The target was a Sigma-70 family RNA polymerase sigma factor from Bacillota.

Target sequence: MDIDLKIIEGVRNKNADAKKELISLTREYLVQTIYKRYIGLEEKEINDILQATYTYAFMNMDKLIDDANFKKWITVLLNKQLREYMRAKENSGVTTALRELPQYRQSDVDDCLNDMPENQKTVTIMHCLGKLKQKDIANRLKMSEEGVARLLKSGKQKVKDVLDKK

Starting minibinder sequence: SEIKRKIIEALEKADRQAGFLSSLELMKKVNAGINQARRSGELTDEEKIEIAQQAQSIILKVEFAND

Predicted complex (target, then binder):
């Protein structure tokens, strides 16, 4: 997801409409990021973490060196807010069964990717994680679109097989 | 335990829907199912890990299934 740099400039200039648009463009991505680390948070908790993240981000835009890195930058801020929230919740004794989800399955995926032939690994990462279209991958790697599709189909199946195992 | 069985059933239902829902909608369903089961009783540490692994597998399958 690419964010129009004019929106980021508007946020730097304290424009309320730019802030609203930035939140609209990024909120789903941040919620998905939370779910990849923690399951069992209530909707209000998720909203509180997001609000804290955006508040900190908007107050600290001067620390964003390159506006093109905004997505990576706000993800770092989100992860910090999430850790602080979970630590405070743990100290208060409110947390019950699902305080923190281990990253066990991501390690299995990483191992699977590292065991792939290099071209299959690269295509799978660029498409599934990097969100590049198959045509763009073919152009960048100087491969046919058919070759990219074949490597991707096989790479996706390997990851699916690992995730279907206990 | 019966609580773990109910959570696993909800996750299996969410897994069957993985190809038809956006990744956000799927994550919301998984999260709601886990919260419902948590409210119905206590889970052992082993049960929590098992549930977390299944939830992560479903979320990761959506990540790799989308074109």
């Amino acid at each position: 997801m690419d964010i129009d740099l004019k929106i980021i400039e508007g946020v730097r200039n304290k424009n309320a409409d730019a802030k609203k648009e930035l939140i609209s463009l990024t909120r789903e991505y941040l919620v998905q990021t939370i779910y990849k680390r923690y399951i069992g948070l209530e909707e209000k908790e998720i909203n509180d973490i997001l609000q804290a993240t955006y508040t900190y981000a908007f107050m600290n835009m001067d620390k964003l060196i390159d506006d093109a890195n905004f997505k990576k930058w706000i993800t770092v801020l989100l992860n910090k807010q999430l850790r602080e929230y979970m630590r405070a919740k743990e100290n208060s004794g409110v947390t019950t069964a699902l305080r923190e989800l281990p990253q066990y399955r991501q390690s299995d995926v990483d191992d699977c990717l590292n065991d792939m032939p290099e071209n299959q690994k690269t295509v799978t990462i660029m498409h599934c994680l990097g969100k590049l279209k198959q045509k763009d991958i073919a152009n960048r790697l100087k491969m046919s679109e058919e070759g990219v599709a074949r490597l991707l189909k096989s790479g996706k199946q390997k990851v699916k097989d690992v995730l279907d195992k206990k | 335990s019966e609580i773990k069985r109910k959570i696993i059933e909800a996750l299996e239902k969410a897994d069957r829907q993985a190809g038809f829902l956006s990744s956000l909608e799927l994550m919301k369903k998984v999260n709601a199912g886990i919260n419902q089961a948590r409210r119905s009783g206590e889970l052992t540490d082993e049960e929590k890990i098992e549930i977390a692994q299944q939830a992560q597998s479903i979320i990761l399958k959506v990540e790799f299934a989308n074109d």

All structures and binding outcomes here came from computational predictions of the complex, not from measurements.

Round 1 tried L43I/F64I, which in terms of predicted binding was a step backward from the starting design, the first parent. Binder F64, on helix 3, had nestled against target V109, T124, C128, L129 and V159, while the binder's loop residue L43 had no steady partner. The variant could not be placed reliably. Isoleucine may have filled that largely nonpolar patch less well than a ring, but the swaps were not tested separately.

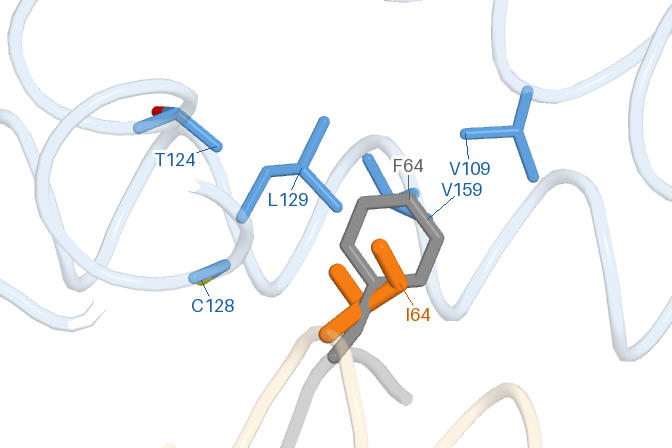
F64I, with the old side chain in gray, the new one in orange, and target V109, T124, C128, L129 and V159 in blue. Dashes in these pictures mark polar contacts in a single prediction; the text counts only contacts that most of the models share.

L60N, in round 2, was worth a look because it was predicted to impair binding. The helix 3 leucine had rested against target R105, Q106 and L163. No trustworthy pose emerged for the variant, but a small polar amide was probably a poor match for the leucine and side-chain carbons offered there.

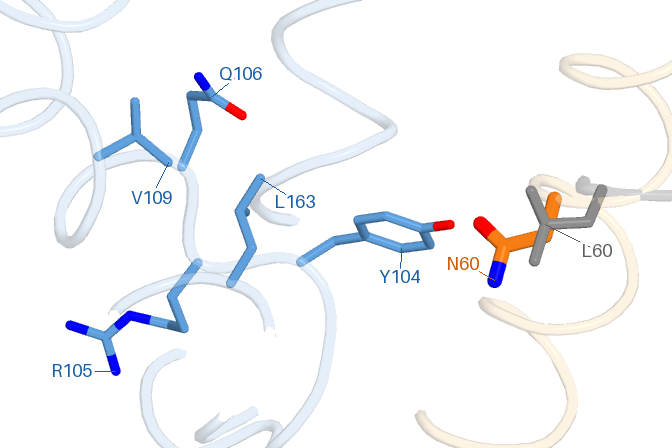
L60N beside target R105, Q106 and L163.

In round 3 of the screen, S57Q/K61S was predicted to weaken binding. On helix 3, binder S57 had hydrogen-bonded to target R105, and binder K61 had touched target L163 and formed a salt bridge with D164. The new arrangement was uncertain. Losing the lysine's charge could have hurt, as could lengthening the serine to glutamine.

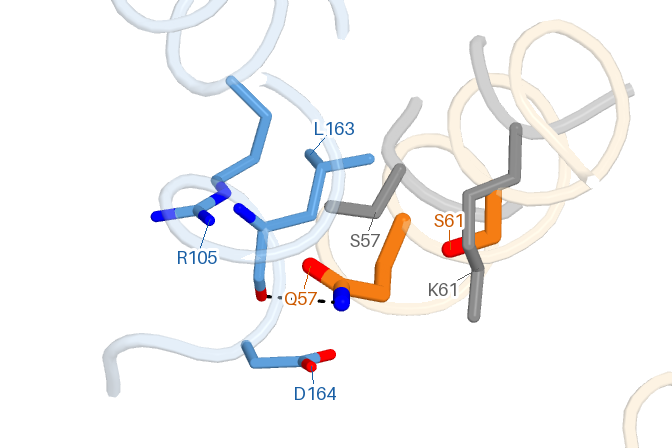
S57Q/K61S with target R105, L163 and D164.

Relative to the parent, N35E/R38H in round 4 made the modelled interaction weaker. On helix 2, binder N35 had hydrogen-bonded to the backbone of target L41, and binder R38 had paired with target E42. With no dependable pose, one can only infer that adding an acid and removing a positive charge suited this acidic loop poorly.

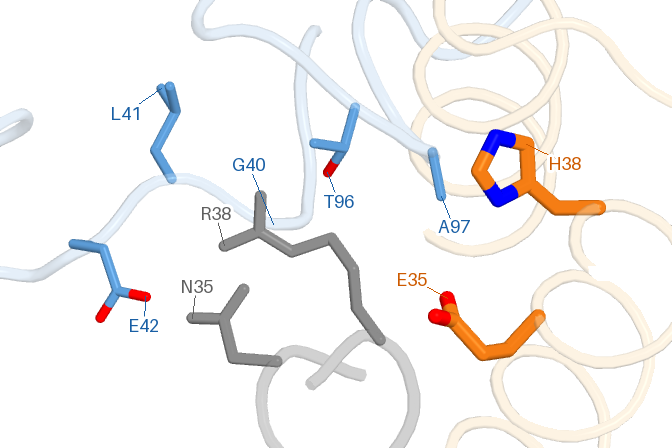
N35E/R38H laid onto the parent's pose, near target G40, L41 and E42.

Round 5 brought F64D/D67N, a step back from the parent in computed binding. It put a charge where binder F64 had met the nonpolar patch, and neutralized binder D67, the terminal residue that had formed a salt bridge with target K156. Either could have been costly, and the variant's placement remained unresolved.

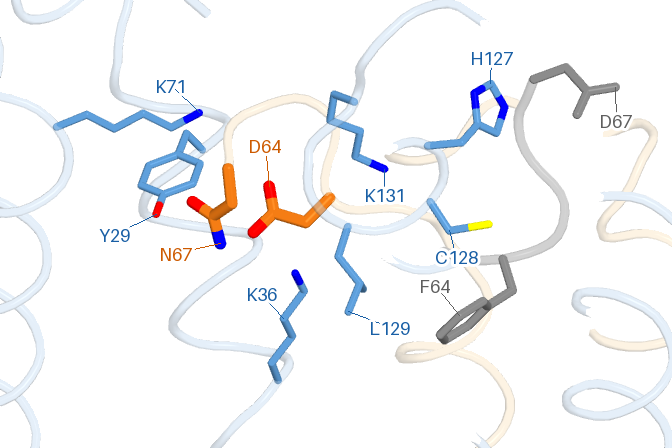
F64D/D67N laid onto the parent's pose, with target H127, C128, L129 and K131.

K28D, in round 6, deserved a look because it hardly moved predicted binding. The helix 2 lysine had leaned on target Y35. Tolerance of a charge reversal suggested that this contact mattered little, although the variant had no reliable pose to confirm that. The starting design remained the parent.

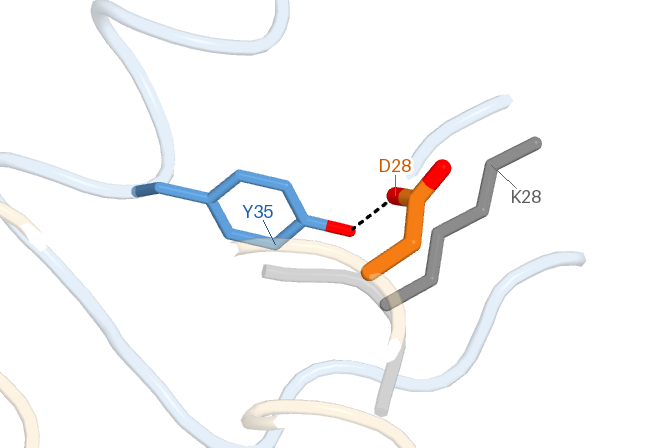
K28D next to target Y35.

In round 7, I34A/R38S was predicted to strengthen binding, and it became the parent. Binder I34, on helix 2, had pressed against target I39 and L98, which alanine only grazed. Serine at binder position 38 just brushed target L98, giving up the salt bridge to E42 but also ending a like-charge encounter with K89. Elsewhere, binder S57 gained packing and a hydrogen bond to the backbone of target L163. Less bulk may have let the helices settle better, though this round alone could not credit either swap.

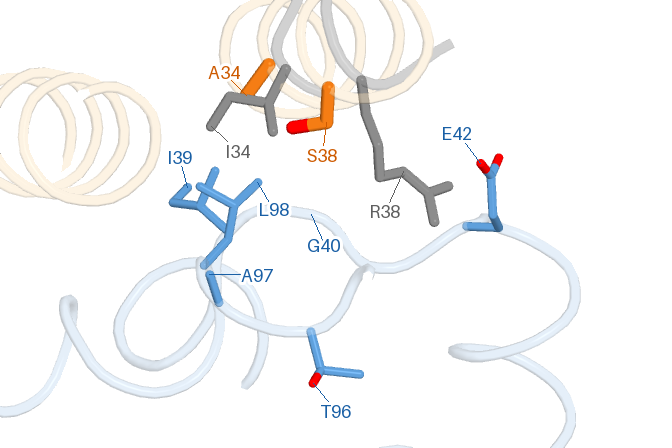
I34A/R38S with target I39, E42 and L98.

Compared with that new parent, F64D in round 8 made the predicted interaction far weaker. The ring had been sitting against target V109, T124, C128 and V159, and the variant found no convincing pose. This time the swap stood alone, and the likely explanation was lost hydrophobic packing plus the cost of bringing a carboxylate into a greasy site.

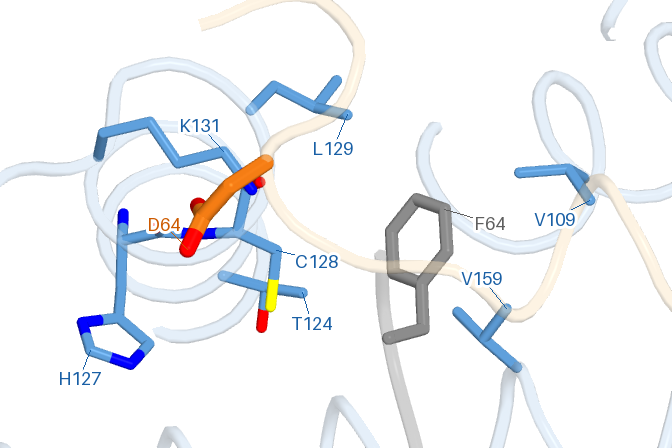
F64D laid onto the parent's pose, among target V109, T124, C128 and V159.

For round 9, N31H/S57E was a large step backward in expected binding. Binder N31, on helix 2, had lain against target Y35 and hydrogen-bonded to the backbone of G40 and L41, while binder S57 had bonded to target R105 and the L163 backbone. The new contacts could not be trusted. Backbone hydrogen bonds demand precise reach, so either larger side chain might have spoiled the fit.

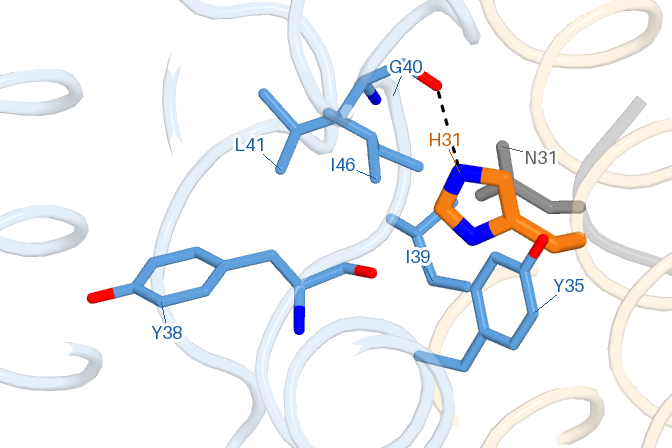
N31H beside target Y35, G40 and L41.

L24F/S57M, in round 10, merited attention because it was predicted to impair binding severely. Binder L24, on helix 2, had contacted target E28, V31 and Y35. Methionine could not reproduce the hydroxyl bonds of binder S57, which was a plausible cause, but without a settled pose or separate tests the phenylalanine could not be cleared.

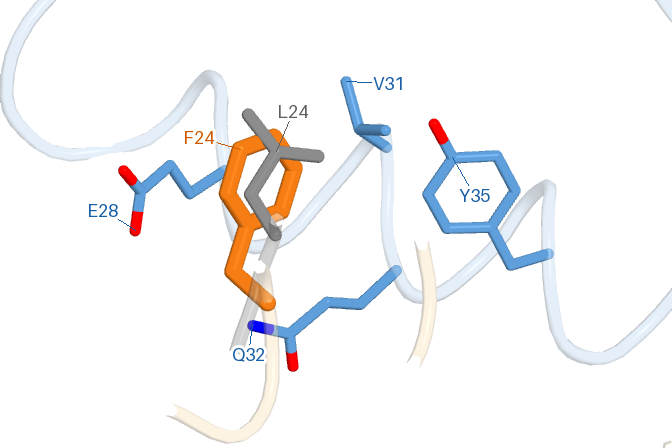
L24F with target E28, V31, Q32 and Y35.

In round 11, S38R was computed to strengthen binding and was carried forward. Where serine had only skimmed target L98, the restored arginine packed against it, hydrogen-bonded to the G40 backbone and formed a salt bridge with E45. These gains apparently outweighed its closeness to target K89 and the loss of binder N35's bond to target L41. The new parent differed from the start only by I34A, so the alanine was beneficial by itself, and round 7 had advanced despite its serine.

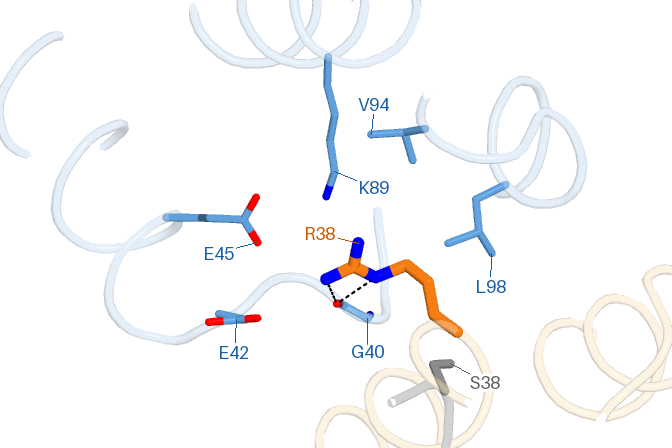
S38R among target G40, E45, K89 and L98.

Relative to this parent, A34L in round 12 made the modelled interaction weaker. Leucine kept alanine's contact with target I39 and also reached L101, and some contacts appeared elsewhere. However, binder N31 lost its hydrogen bonds to the backbone of target G40 and L41. The extra bulk probably held helix 2 away from its best seat on that loop, consistent with alanine also outperforming isoleucine.

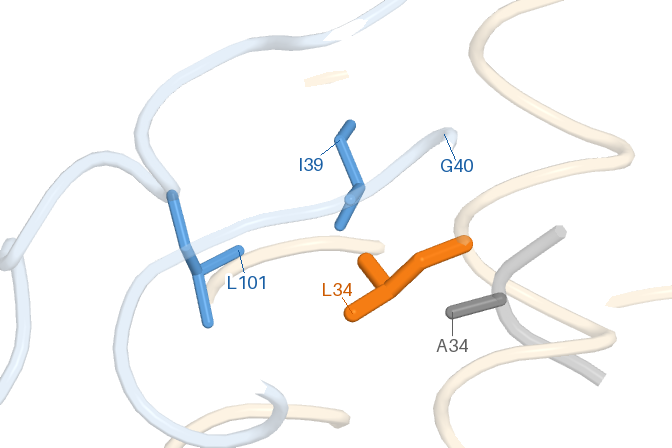
A34L near target I39, G40 and L101.

Round 13 tested N31Q/A52N, a setback in terms of predicted binding. Glutamine hydrogen-bonded to the backbone of target Y38 and G40 instead of G40 and L41, while binder position 52, on helix 3, stayed at the fringe of target I39, L98 and L101. Despite gains elsewhere, binder A34 lost its packing with target I39, and binder I59 with target Y35. The longer amide may have shifted the fit, although it was not tested alone.

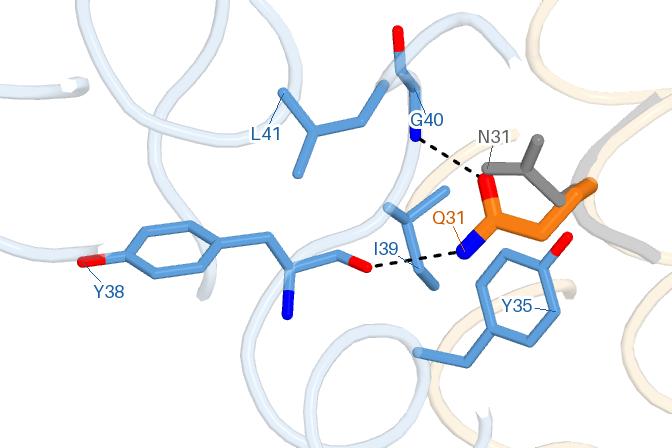
N31Q with target Y35, Y38, G40 and L41.

I49Y/S57L, in round 14, was worth examining because it impaired computed binding. On helix 3, binder position 49 traded target Y104 for L101. Leucine at binder position 57 still touched target L163 but lacked serine's hydrogen bonds, and nearby binder Q56, K61 and E63 each lost some packing. Nonpolar contact seemed a poor substitute for the hydroxyl, though the tyrosine may have contributed.

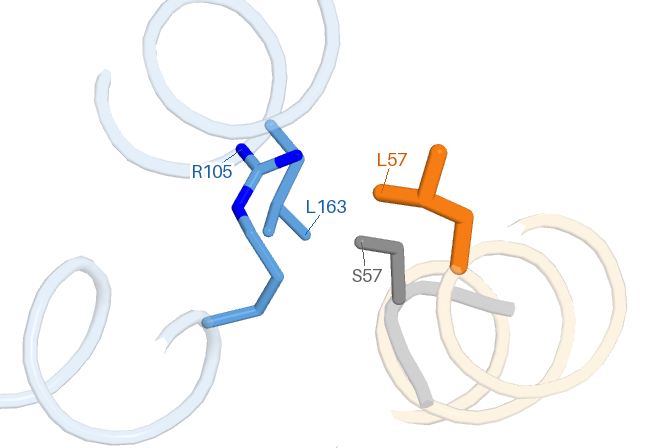
S57L beside target R105 and L163.

In round 15, A55M/S57A was predicted to weaken binding greatly. Methionine at binder position 55, on helix 3, met target I39 just as alanine had. Alanine at binder position 57 stayed against target L163 but lost the hydrogen bonds to its backbone and to R105, and binder N66 lost its bond to target K160. Both the missing hydroxyl and crowding at target I39 were possible causes.

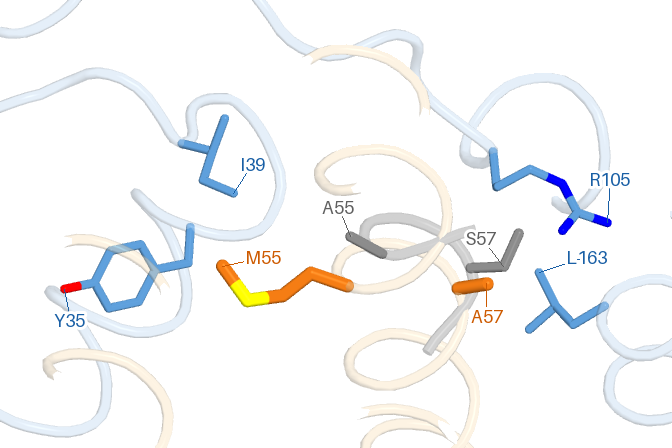
A55M/S57A with target I39, R105 and L163.

Against the parent, L24Y/G33L in round 16 made the predicted interaction stronger, and both helix 2 swaps were kept. Tyrosine retained leucine's contacts with target E28 and V31 and added Q32, while binder R38 gained a salt bridge with target E42. Binder position 33 had no steady target contact before or after, but replacing glycine generally steadies a helix. Broader packing, a firmer helix or both could have been responsible.

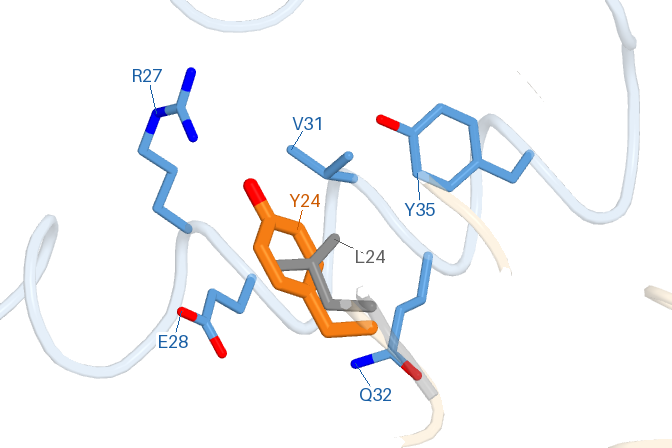
L24Y alongside target E28, V31 and Q32.

Round 17 tried S57F/F64H, which was a long step backward from the parent in predicted binding. The binder shifted on the target. Phenylalanine at binder position 57 only grazed target L129, replacing serine's bonds to R105 and L163, and histidine made no lasting contact where binder F64 had covered the nonpolar patch. Disturbing both sites together probably unseated helix 3.

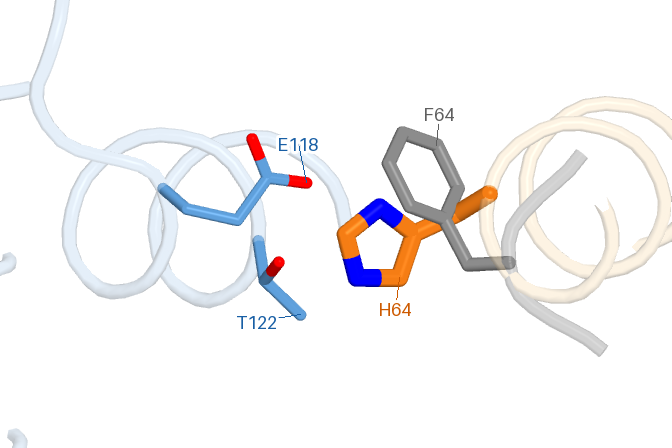
F64H with the old binder laid onto the new pose, near target E118 and T122.

The best design overall came from round 16. It carried L24Y/G33L/I34A and was predicted to bind far better than the start, with a confidently modelled interface.

Final sequence: SEIKRKIIEALEKADRQAGFLSSYELMKKVNALANQARRSGELTDEEKIEIAQQAQSIILKVEFAND

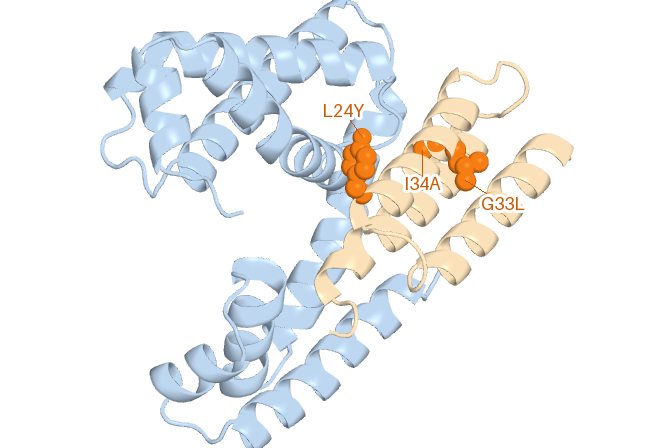
The whole final complex, with the target in pale blue, the binder in pale orange and the side chains of L24Y/G33L/I34A as orange spheres.

On binder helix 2, the predictions favored a close fit to the target loop around I39 to E42. That meant asparagine at binder position 31 to bond with the loop's backbone, a small alanine at 34, and arginine at 38 to reach target E42 and E45. Tyrosine at binder position 24 and leucine at 33 helped as a pair.

On helix 3, they favored phenylalanine at binder position 64 for the patch formed by target V109, T124, C128 and V159, and leucine at binder position 60 against target R105 and L163. Serine at binder position 57 hydrogen-bonded to those same two residues, and every variant replacing it fared worse, although each carried a second swap.

The clearest things to avoid for predicted binding were a charge at binder position 64, a small polar residue at 60 and bulk at 34. More tentatively, the results argued against enlarging binder N31 or removing the salt bridges from binder K61 and D67 to target D164 and K156.